# Designing a minibinder against a GNAT family N-acetyltransferase

The binder covered a mixed surface on its target, a GNAT family N-acetyltransferase from Vibrionales. On one side, helices and a connecting loop offered hydrophobic side chains alongside charged ones. On the other, strands and a short turn presented aromatic, polar and charged groups.

Target sequence: MMEEYLELDMLTLESISKAAGFPIERDVYLASRAESIEQGLLFEYRRQDKLIGYVTLRDLGGGQWFVPMFVVHPNYRSKAAFLFLFRSIADQLKNNHSTVLVSNVLRLNELSVQFHKHLGFEVTRENHLGYEFTLDLTPEVKDKWSNFLGIQR

Starting design, a helical minibinder of 94 residues: MKEKFSVEKVEKLLDEGDGQGAQKYLVEIAKQQAKSPKKLKKLYVLIAEMIEDNLPIIIPGPYDKEEIKEAFKEMKESPSFKRFVEKFEKVLKE

The two are predicted to dock like this:
Amino acid sequence: MMEEYLELDMLTLESISKAAGFPIERDVYLASRAESIEQGLLFEYRRQDKLIGYVTLRDLGGGQWFVPMFVVHPNYRSKAAFLFLFRSIADQLKNNHSTVLVSNVLRLNELSVQFHKHLGFEVTRENHLGYEFTLDLTPEVKDKWSNFLGIQR
Amino acid sequence: MKEKFSVEKVEKLLDEGDGQGAQKYLVEIAKQQAKSPKKLKKLYVLIAEMIEDNLPIIIPGPYDKEEIKEAFKEMKESPSFKRFVEKFEKVLKE
């Protein structure tokens, strides 16, 4: 149910959200996750029925997409979990009009920064807090993506 | 009497580095103004999207008060915040 996503959000994001001045509001977060599920834009990774992580996507229009949520349980962070979740993103983008993918990453989240760089994202904006990573979804990127992530072309 | 939504109040709270106050104000307006559970859900989704759009840019804490204020100044001037305000006002009027 929606409660599992909120529990994972609380485990992973609460201290960052509080420190940033936007503590997690239960009903606001539950509404957001329900909307993403209804749109078919929430993708989860489970092992033995345990929610390990999830991602959401937002269609910004004009072929531009944004990843607002990319959440992985701290005790189960692994290359496999990140690759599985990113594969879900790639699958969705392959099946829709997509030319650009945008993600915002905190400077202190070094694993996510390294992951974005390995996937070919480029920094397109930054400030002292974080990076805007942008990936142009060219045919070459989509072909390499299919091979690297093991998705069908 | 219902309080009219004030973008200036949100911006003032952000200028003060008071994101919690800004969020509480937005939630309070949503609760007071939503005529149905469906409208309340729409308003909550917009608040969440505003936060999600900006949360990855905000330094994980503990934060210097001045760093928070600078981040919120950038946030309130962003195209995403302006779109949030337009959408939030539109749903309030529905």
């Amino acid at each position: 149910m929606m409660e599992e996503y909120l529990e994972l959000d609380m485990l992973t994001l609460e201290s960052i959200s509080k420190a940033a001045g936007f503590p997690i509001e239960r009903d606001v977060y539950l509404a957001s996750r329900a909307e993403s599920i209804e749109q078919g834009l929430l993708f989860e990774y489970r092992r033995q029925d345990k929610l390990i992580g999830y991602v959401t996507l937002r269609d910004l229009g004009g072929g531009q997409w944004f990843v607002p949520m990319f959440v992985v349980h701290p005790n189960y962070r692994s290359k496999a979990a990140f690759l599985f979740l990113f594969r879900s993103i790639a699958d969705q983008l392959k099946n829709n009009h997509s030319t650009v993918l945008v993600s915002n990453v905190l400077r202190l989240n070094e694993l996510s920064v390294q992951f974005h760089k390995h996937l070919g994202f480029e920094v397109t904006r930054e400030n002292h807090l974080g990076y805007e990573f942008t990936l142009d979804l060219t045919p070459e990127v989509k072909d390499k993506w299919s091979n690297f992530l093991g998705i069908q072309r | 009497m219902k309080e009219k939504f004030s973008v200036e109040k949100v911006e003032k709270l952000l200028d003060e580095g008071d994101g919690q106050g800004a969020q509480k104000y937005l939630v309070e307006i949503a609760k007071q103004q939503a005529k149905s559970p469906k409208k309340l859900k729409k308003l909550y989704v917009l608040i969440a999207e505003m936060i999600e759009d900006n949360l990855p840019i905000i330094i994980p804490g503990p934060y210097d008060k001045e760093e928070i204020k600078e981040a919120f100044k950038e946030m309130k001037e962003s195209p995403s915040f302006k779109r949030f305000v337009e959408k939030f006002e539109k749903v309030l009027k529905e």

Every structure and binding outcome here was predicted, and none was measured. At each step a script made substitutions in the incumbent, the best design up to that point, and the variant was compared with it.

## 1. S36D and P60L

Binder Ser36 lay in a loop with no stable target contact, while Pro60 in helix 3 rested against target Ile16. The pair seemed inconsequential for predicted binding, and the starting design remained the incumbent.

Asp36 found no partner either. Leu60 kept target Ile16 and reached Leu106, and binder Phe72 picked up target Gly21, but the extra packing brought no evident benefit.

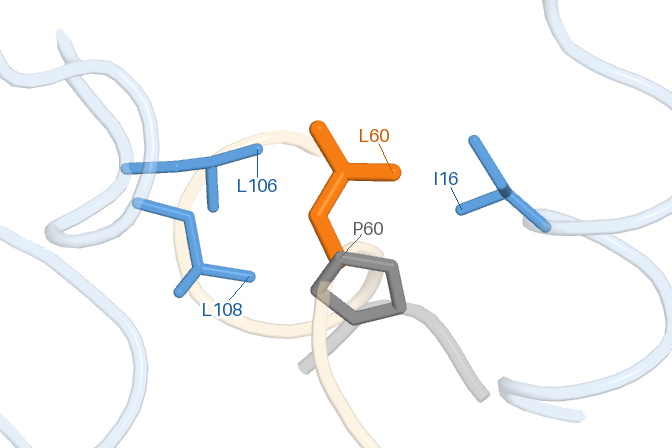
P60L beside target Ile16, Leu106 and Leu108, with the old side chain gray, the new one orange and target residues blue. Each close-up shows one of several predicted models, with close polar atoms joined by dashes; the text follows the consensus of the predictions, so the two can differ.

## 2. Y63F and I68V

Binder Tyr63, in a loop, covered target Ala19 and Ala20, and Ile68 in helix 4 grazed Ala19. According to the structural model, the substitutions left binding essentially unaffected, and they were not kept.

Phe63 covered the same alanines, and Val68 lightly brushed them. The tyrosine hydroxyl was probably dispensable against this small nonpolar patch.

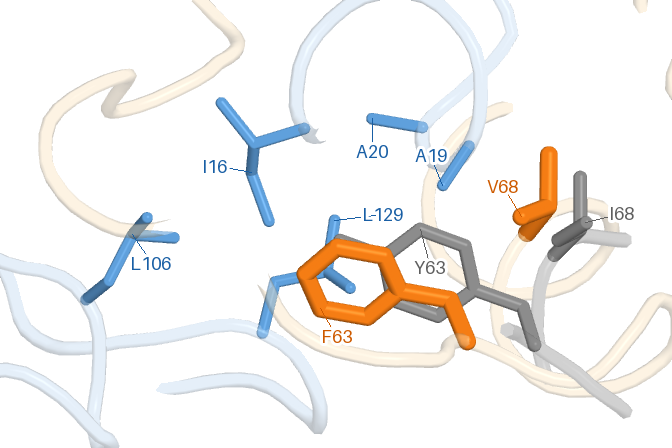
Y63F and I68V with target Ile16, Ala19, Ala20, Leu106 and Leu129.

## 3. Q23I and D53E

Gln23 in binder helix 2 hydrogen-bonded to the backbone of target Pro23, and Asp53 in helix 3 formed a salt bridge with target Arg58. The predicted outcome was a wash, so the incumbent stood.

Ile23 gave up the hydrogen bond and leaned on target Phe22, perhaps an even trade. Glu53 preserved both the negative charge and the salt bridge.

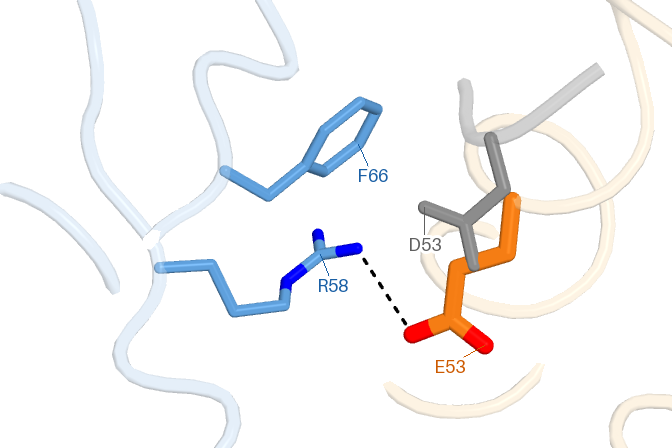
D53E near target Arg58 and Phe66.

## 4. K41P, E49A, P60V and A71M

In binder helix 3, Lys41 formed salt bridges with target Glu35 and Glu38, Glu49 paired with target Arg58, and Pro60 met target Ile16. Ala71 in helix 4 sat against target Leu129. Predicted target engagement fell sharply, and the set was discarded.

The variant could not be placed reliably on the target. Proline lacks the amide hydrogen that helical bonding needs, so Pro41 may have disturbed the helix while also removing a charge, but no single substitution could be blamed.

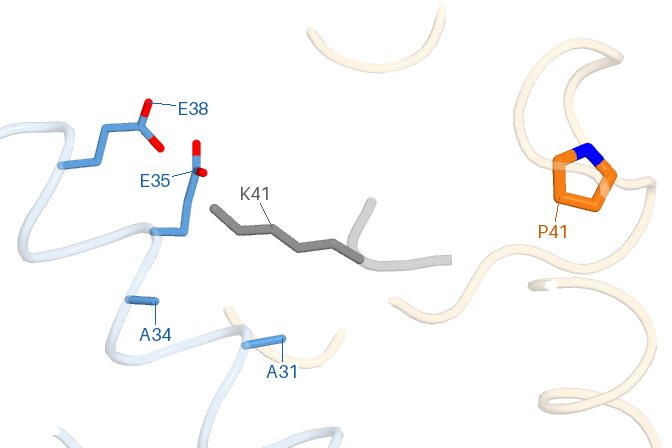
K41P, with the variant laid onto the earlier design's pose, near target Ala31, Ala34, Glu35 and Glu38.

## 5. V45F, E52L, F72A and E74I

In binder helix 3, Val45 lay against target Ala31 and Glu35. Glu52 hydrogen-bonded to target Ser32, formed salt bridges with Arg33 and Arg58, and touched Pro68 and Met69. In helix 4, Phe72 met target Phe22 and Glu74 skimmed target Asn127. The combination appeared unfavorable to predicted binding and was dropped.

The pose was too uncertain to read new contacts from. Leucine could not have supplied the polar bonds of Glu52, nor alanine the broad surface of Phe72, so either loss may have contributed.

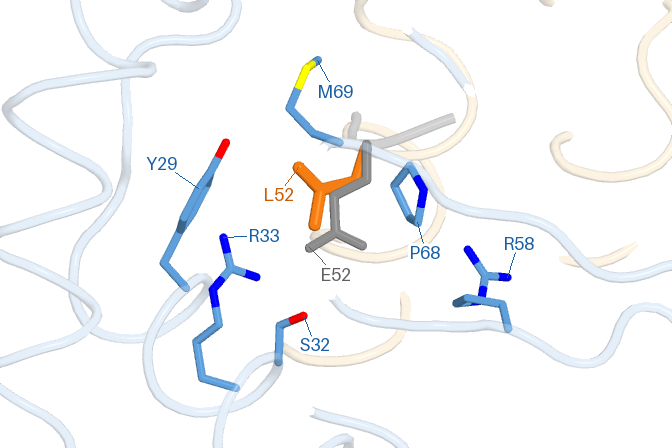
E52L among target Tyr29, Ser32, Arg33, Arg58, Pro68 and Met69.

## 6. I57N, I59V, P60L and I68L

Near the end of binder helix 3, Ile57 and Ile59 made only glancing contacts around target Leu106 and Leu129, and Pro60 rested on target Ile16. Binder Ile68 grazed target Ala19. In the structural model the set increased binding, and this variant became the incumbent.

The backbone of Leu60 hydrogen-bonded to target Asn127, and the residue lay against target Gly130 and Tyr131. Leu68 settled on target Ala20, while Val59 touched the target lightly and Asn57 had no stable partner. Replacing proline frees a backbone amide, which may have helped this segment engage the target's strands. However, P60L had brought no gain in step 1, so any benefit apparently depended on the accompanying changes.

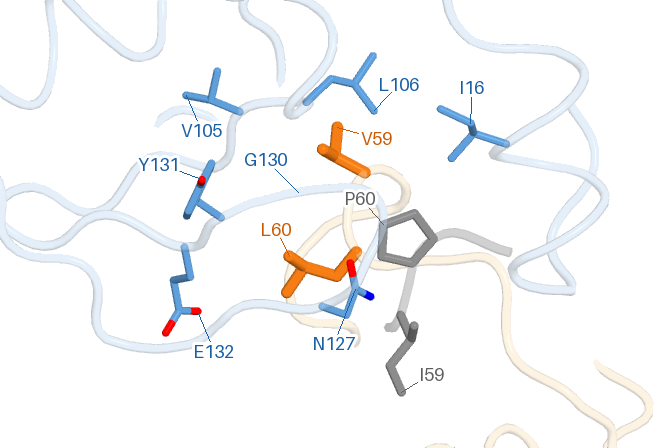
P60L and I59V, with the old binder laid onto the new pose, near target Ile16, Leu106, Asn127, Gly130 and Tyr131.

## 7. Q20E and E49K

Gln20 in binder helix 2 shared a backbone-to-backbone hydrogen bond with target Gly21 and rested on target Pro23. Binder Glu49 was paired with target Arg58. The computed outcome against the incumbent was a gain, and both substitutions were carried forward.

Glu20 kept the contacts of glutamine. Lys49 still lay along target Arg58, now with like charges close together, and binder Glu67 gained contact with target His128. These contacts did not readily explain the gain, though they suggested that the salt bridge at position 49 was expendable.

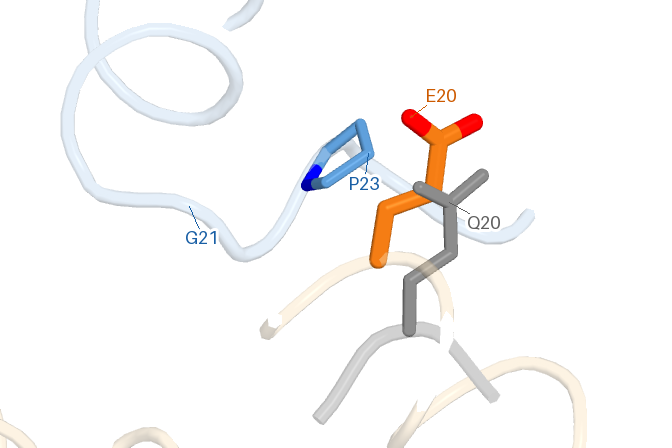
Q20E beside target Gly21 and Pro23.

## 8. L55M, I58L and Y63Q

In binder helix 3, Leu55 pressed against target Phe22, and Ile58 only skimmed target Leu13, Asn109 and Ser112. Binder Tyr63 lay against target Ala19 and Leu129. Together the substitutions seemed favorable to predicted binding, and all were kept.

The binder shifted on the target. Leu58 took over the packing against target Phe22, leaving Met55 and Gln63 with faint contacts. Binder Asn57 now hydrogen-bonded to target Arg125, and the Val59 backbone to target Asn127, while Glu67 left target His128. The gain plausibly came from this reseating as a whole.

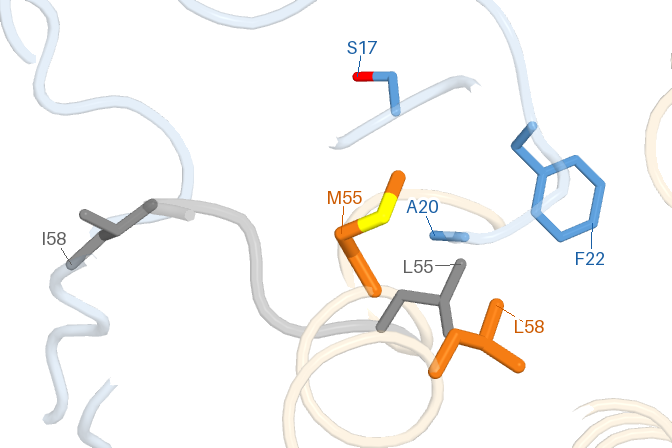
I58L and L55M, with the old binder laid onto the new pose, near target Ser17, Ala20 and Phe22.

## 9. E20I and P56A

Binder Glu20 contacted target Gly21 and Pro23, and Pro56 in helix 3 sat against target Phe66 and Asn104. Modelled engagement was comparable to that of the incumbent, which stayed in place.

Ile20 retained its predecessor's contacts, consistent with a hydrogen bond that used only backbone atoms. Ala56 made merely light contact, and binder Leu68 and Phe72 eased off target Ala20 and Gly21, respectively, at no evident cost.

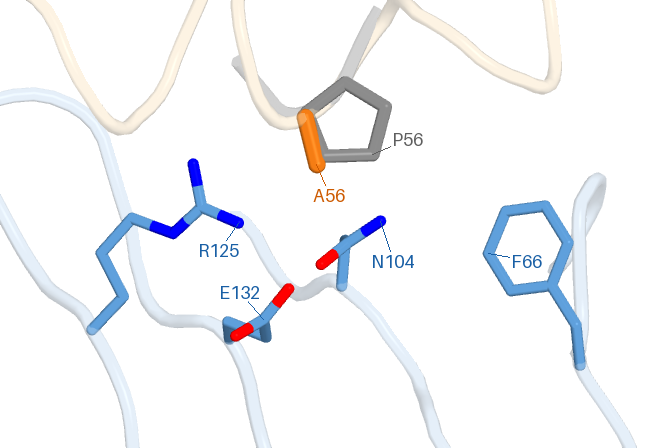
P56A with target Phe66, Asn104, Arg125 and Glu132.

## 10. K41I and L60I

Binder Lys41 bridged to target Glu35 and Glu38. Binder Leu60 bonded through its backbone to target Asn127 and covered Gly130, Tyr131 and Glu132. According to the structural model, binding was about unchanged, and neither substitution was adopted.

Ile41 just grazed target Ala31. Ile60 kept the leucine's contacts and added target Asn104, Arg125 and Glu126, and the backbone of binder Pro62 bonded to target Asn127. Either the Lys41 salt bridges were worth little, or the new contacts offset their loss.

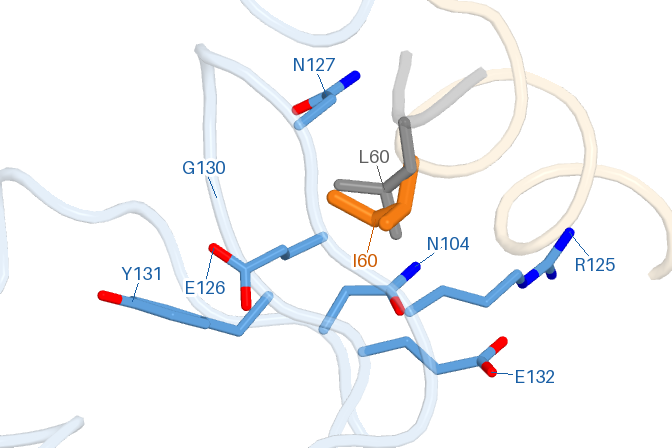
L60I against target Asn104, Arg125, Glu126, Asn127, Gly130, Tyr131 and Glu132.

## 11. L14M, E20V, V27T and D53E

Leu14 in binder helix 1 brushed target Phe22, and Val27 in helix 2 brushed target Glu25 and Val28. Binder Glu20 held target Gly21 and Pro23, and Asp53 paired with target Arg58. The predicted result was a loss, so the incumbent was retained.

Val20 and Glu53 preserved the existing interactions, but Met14 had no lasting contact and Thr27 grazed only target Val28. Weaker hydrophobic contact at the rim was a possible cause, although such small changes gave no firm explanation.

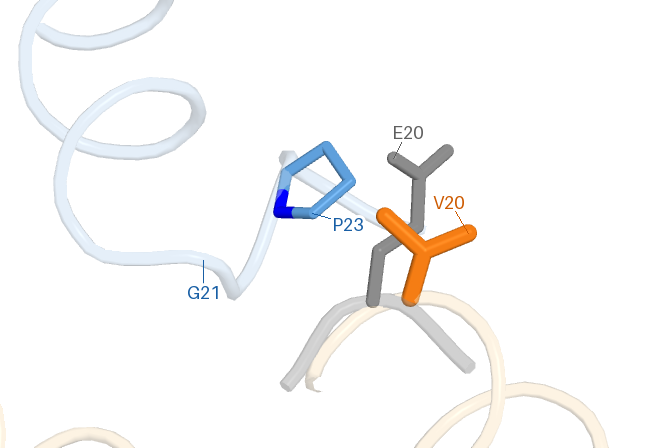
E20V beside target Gly21 and Pro23.

## 12. L14F and D64T

Binder Leu14 was still only just within reach of target Phe22, and Asp64, in a loop, had no stable target partner. The pair appeared favorable to predicted binding and entered the incumbent.

Phe14 packed against target Phe22, and binder Phe72 gained target Ala20. Thr64 made no lasting contact. The larger aromatic side chain probably filled space that leucine had left open, though an indirect effect of D64T could not be excluded.

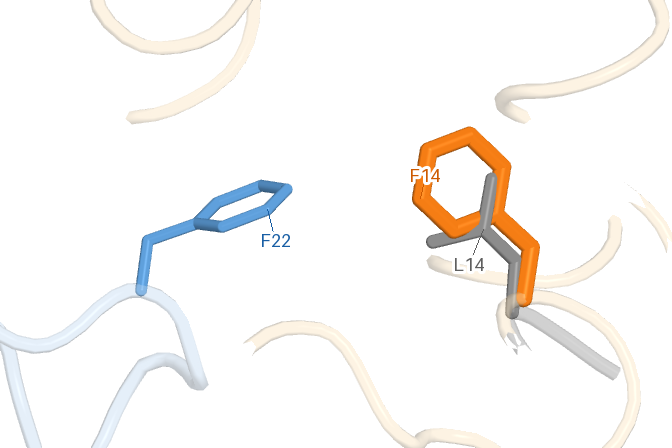
L14F next to target Phe22.

## 13. G19Q and E20L

Gly19 in binder helix 2 lightly touched target Gly21 and Phe22. Its neighbor Glu20 made the backbone hydrogen bond to target Gly21 and rested on Pro23. Computed engagement was greatly reduced, and the pair was rejected.

Gln19 met target Phe22 and Leu20 kept target Pro23, but the backbone bond disappeared and the binder moved. Binder Pro56, Asn57 and Val59 lost their hold on target Phe66, Arg125 and Ile16, respectively. Isoleucine and valine at position 20 had both preserved the bond, so the likelier cause was a side chain at position 19, where glycine had allowed a close approach.

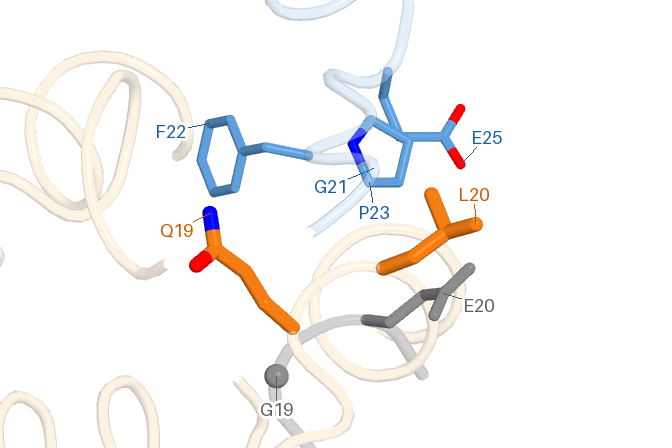
E20L and G19Q with target Gly21, Phe22, Pro23 and Glu25.

## 14. V45T, E52Q, L58I and L60I

Along binder helix 3, Val45 touched target Ala31 and Glu35, and Glu52 bonded to target Ser32, Arg33 and Arg58. Binder Leu58 met target Phe22, and Leu60 lay across the target's strands. The structural model showed a large decrease in binding, and nothing was carried forward.

Gln52 kept the hydrogen bond to target Ser32 but, being neutral, formed no salt bridges. Thr45 lost target Ala31, Ile58 met target Ala20 and Phe22, and Ile60 had no stable contact. Binder Tyr44 and Phe72 also lost some packing. Since L60I had been tolerated in step 10, the missing charge at position 52 was a reasonable suspect, though it was not tested alone.

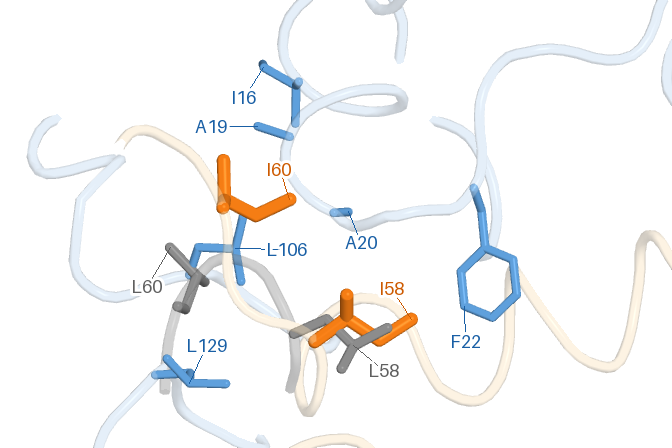
L60I and L58I, with the old binder laid onto the new pose, near target Ile16, Ala19, Ala20, Phe22, Leu106 and Leu129.

## 15. Y44W and D53N

Tyr44 in binder helix 3 lay over target Asp27, Val28 and Ala31, and Asp53 bridged to target Arg58. The predicted comparison came out even, leaving the incumbent unchanged.

Trp44 covered the same patch, Asn53 hydrogen-bonded to target Arg58, and binder Ala48 gained target Val28. Another aromatic ring and a neutral hydrogen-bond acceptor were apparently adequate replacements.

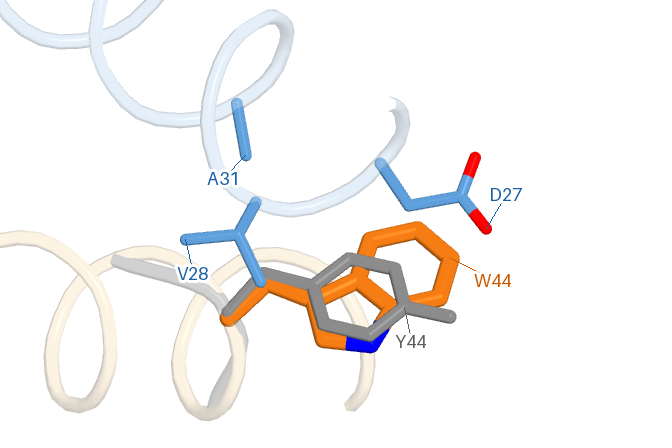
Y44W over target Asp27, Val28 and Ala31.

## 16. K49R, E52A, L58F and G61S

Binder Lys49 lay along target Arg58, and Glu52 engaged target Ser32, Arg33, Arg58 and Pro68. Binder Leu58 met target Phe22, and Gly61, late in helix 3, grazed target Arg125. Predicted engagement dropped far below the incumbent's, and the set was discarded.

Ala52 lost all the polar bonds. Arg49 bridged to target Glu35 but stayed near the like-charged Arg58, Phe58 covered target Ala20 and Phe22, and Ser61 skimmed target Asn127. Binder Val59 and Leu60 both lost packing. As in steps 5 and 14, removing the Glu52 carboxylate was a likely contributor, again mixed with other changes.

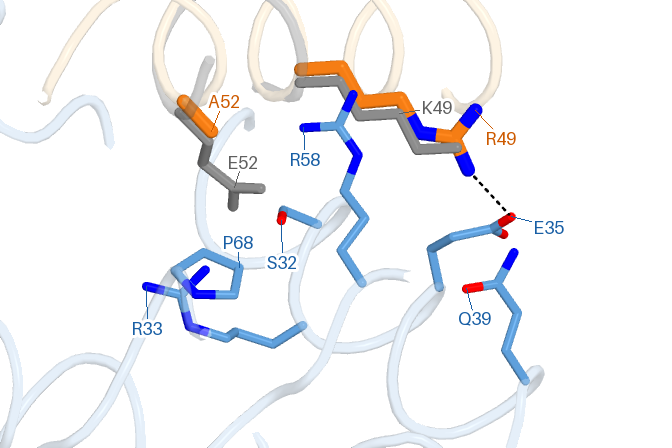
E52A and K49R among target Ser32, Arg33, Glu35, Gln39, Arg58 and Pro68.

## 17. K24R, D53K and P56V

Lys24 in binder helix 2 brushed target Glu25, Asp53 paired with target Arg58, and Pro56 rested on target Phe66 and Asn104. The set seemed unfavorable to predicted binding and was not kept.

Val56 preserved the proline's contacts, Arg24 had no stable partner, and Lys53 only skimmed the target. Binder Leu60 and Phe72 lost some packing. With glutamate and asparagine tolerated at position 53 in steps 3 and 15, the loss may have arisen because lysine could neither pair with target Arg58 nor accept its hydrogen bond.

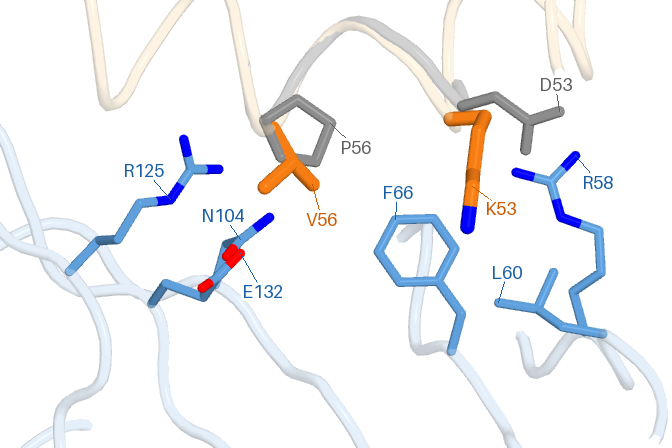
P56V and D53K near target Arg58, Leu60, Phe66, Asn104, Arg125 and Glu132.

## 18. Q23R and L68I

Binder Gln23 touched target Phe22 and Glu25 and hydrogen-bonded to the backbone of target Pro23. Binder Leu68 grazed target Ala19 and Ala20. According to the structural model, the pair decreased binding greatly, and the incumbent stood.

Arg23 reproduced the glutamine's contacts, while Ile68 had no lasting contact. Binder Met55 gained packing against target Phe22, but Phe14 lost it, and Phe72 came off target Ala20. A disturbed hydrophobic cluster may have been responsible, although the contacts did not fully account for so large a loss.

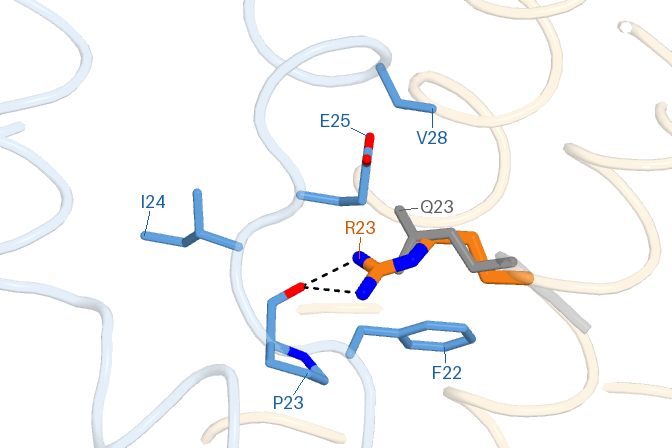
Q23R with target Phe22, Pro23, Ile24, Glu25 and Val28.

## The resulting design

The best design overall was the incumbent from step 12. It carried L14F, Q20E, E49K, L55M, I57N, I58L, I59V, P60L, Y63Q, D64T and I68L. Its predicted binding was far better than that of the starting design, and its interface was modelled with confidence.

Final sequence: MKEKFSVEKVEKLFDEGDGEGAQKYLVEIAKQQAKSPKKLKKLYVLIAKMIEDNMPNLVLGPQTKEELKEAFKEMKESPSFKRFVEKFEKVLKE

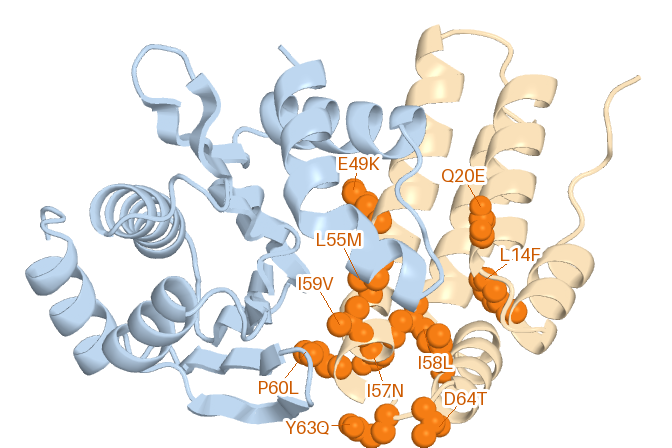
The whole final complex, with the target pale blue, the binder pale orange and side chains that differ from the start as orange spheres.

## What this target wants from a binder

Substitutions always came in groups, so preferences at single positions remained inferences. The predictions favored a hydrophobic enclosure for target Phe22, built from binder Phe14, Ile51, Leu58, Phe72 and Met75. Beside it, they favored glycine at binder position 19 and a backbone hydrogen bond from position 20 to target Gly21, which several side chains supported.

Along binder helix 3, they favored glutamate at position 52, facing target Ser32, Arg33 and Arg58, and an acidic or neutral hydrogen-bond acceptor at 53. An aromatic residue at binder position 44, with aliphatic ones at 45 and 47, covered target Val28 and Ala31. At the far end, binder Asn57 and the Val59 backbone supplied hydrogen bonds to target Arg125 and Asn127, while a bulky aliphatic residue at 60 covered the strands. Salt bridges from binder positions 41 and 49 appeared optional.

The predictions argued against removing the charge at binder position 52, reversing it at 53, adding bulk at 19, placing proline at 41, combining Q23R with L68I, or loosening the aromatic packing around target Phe22.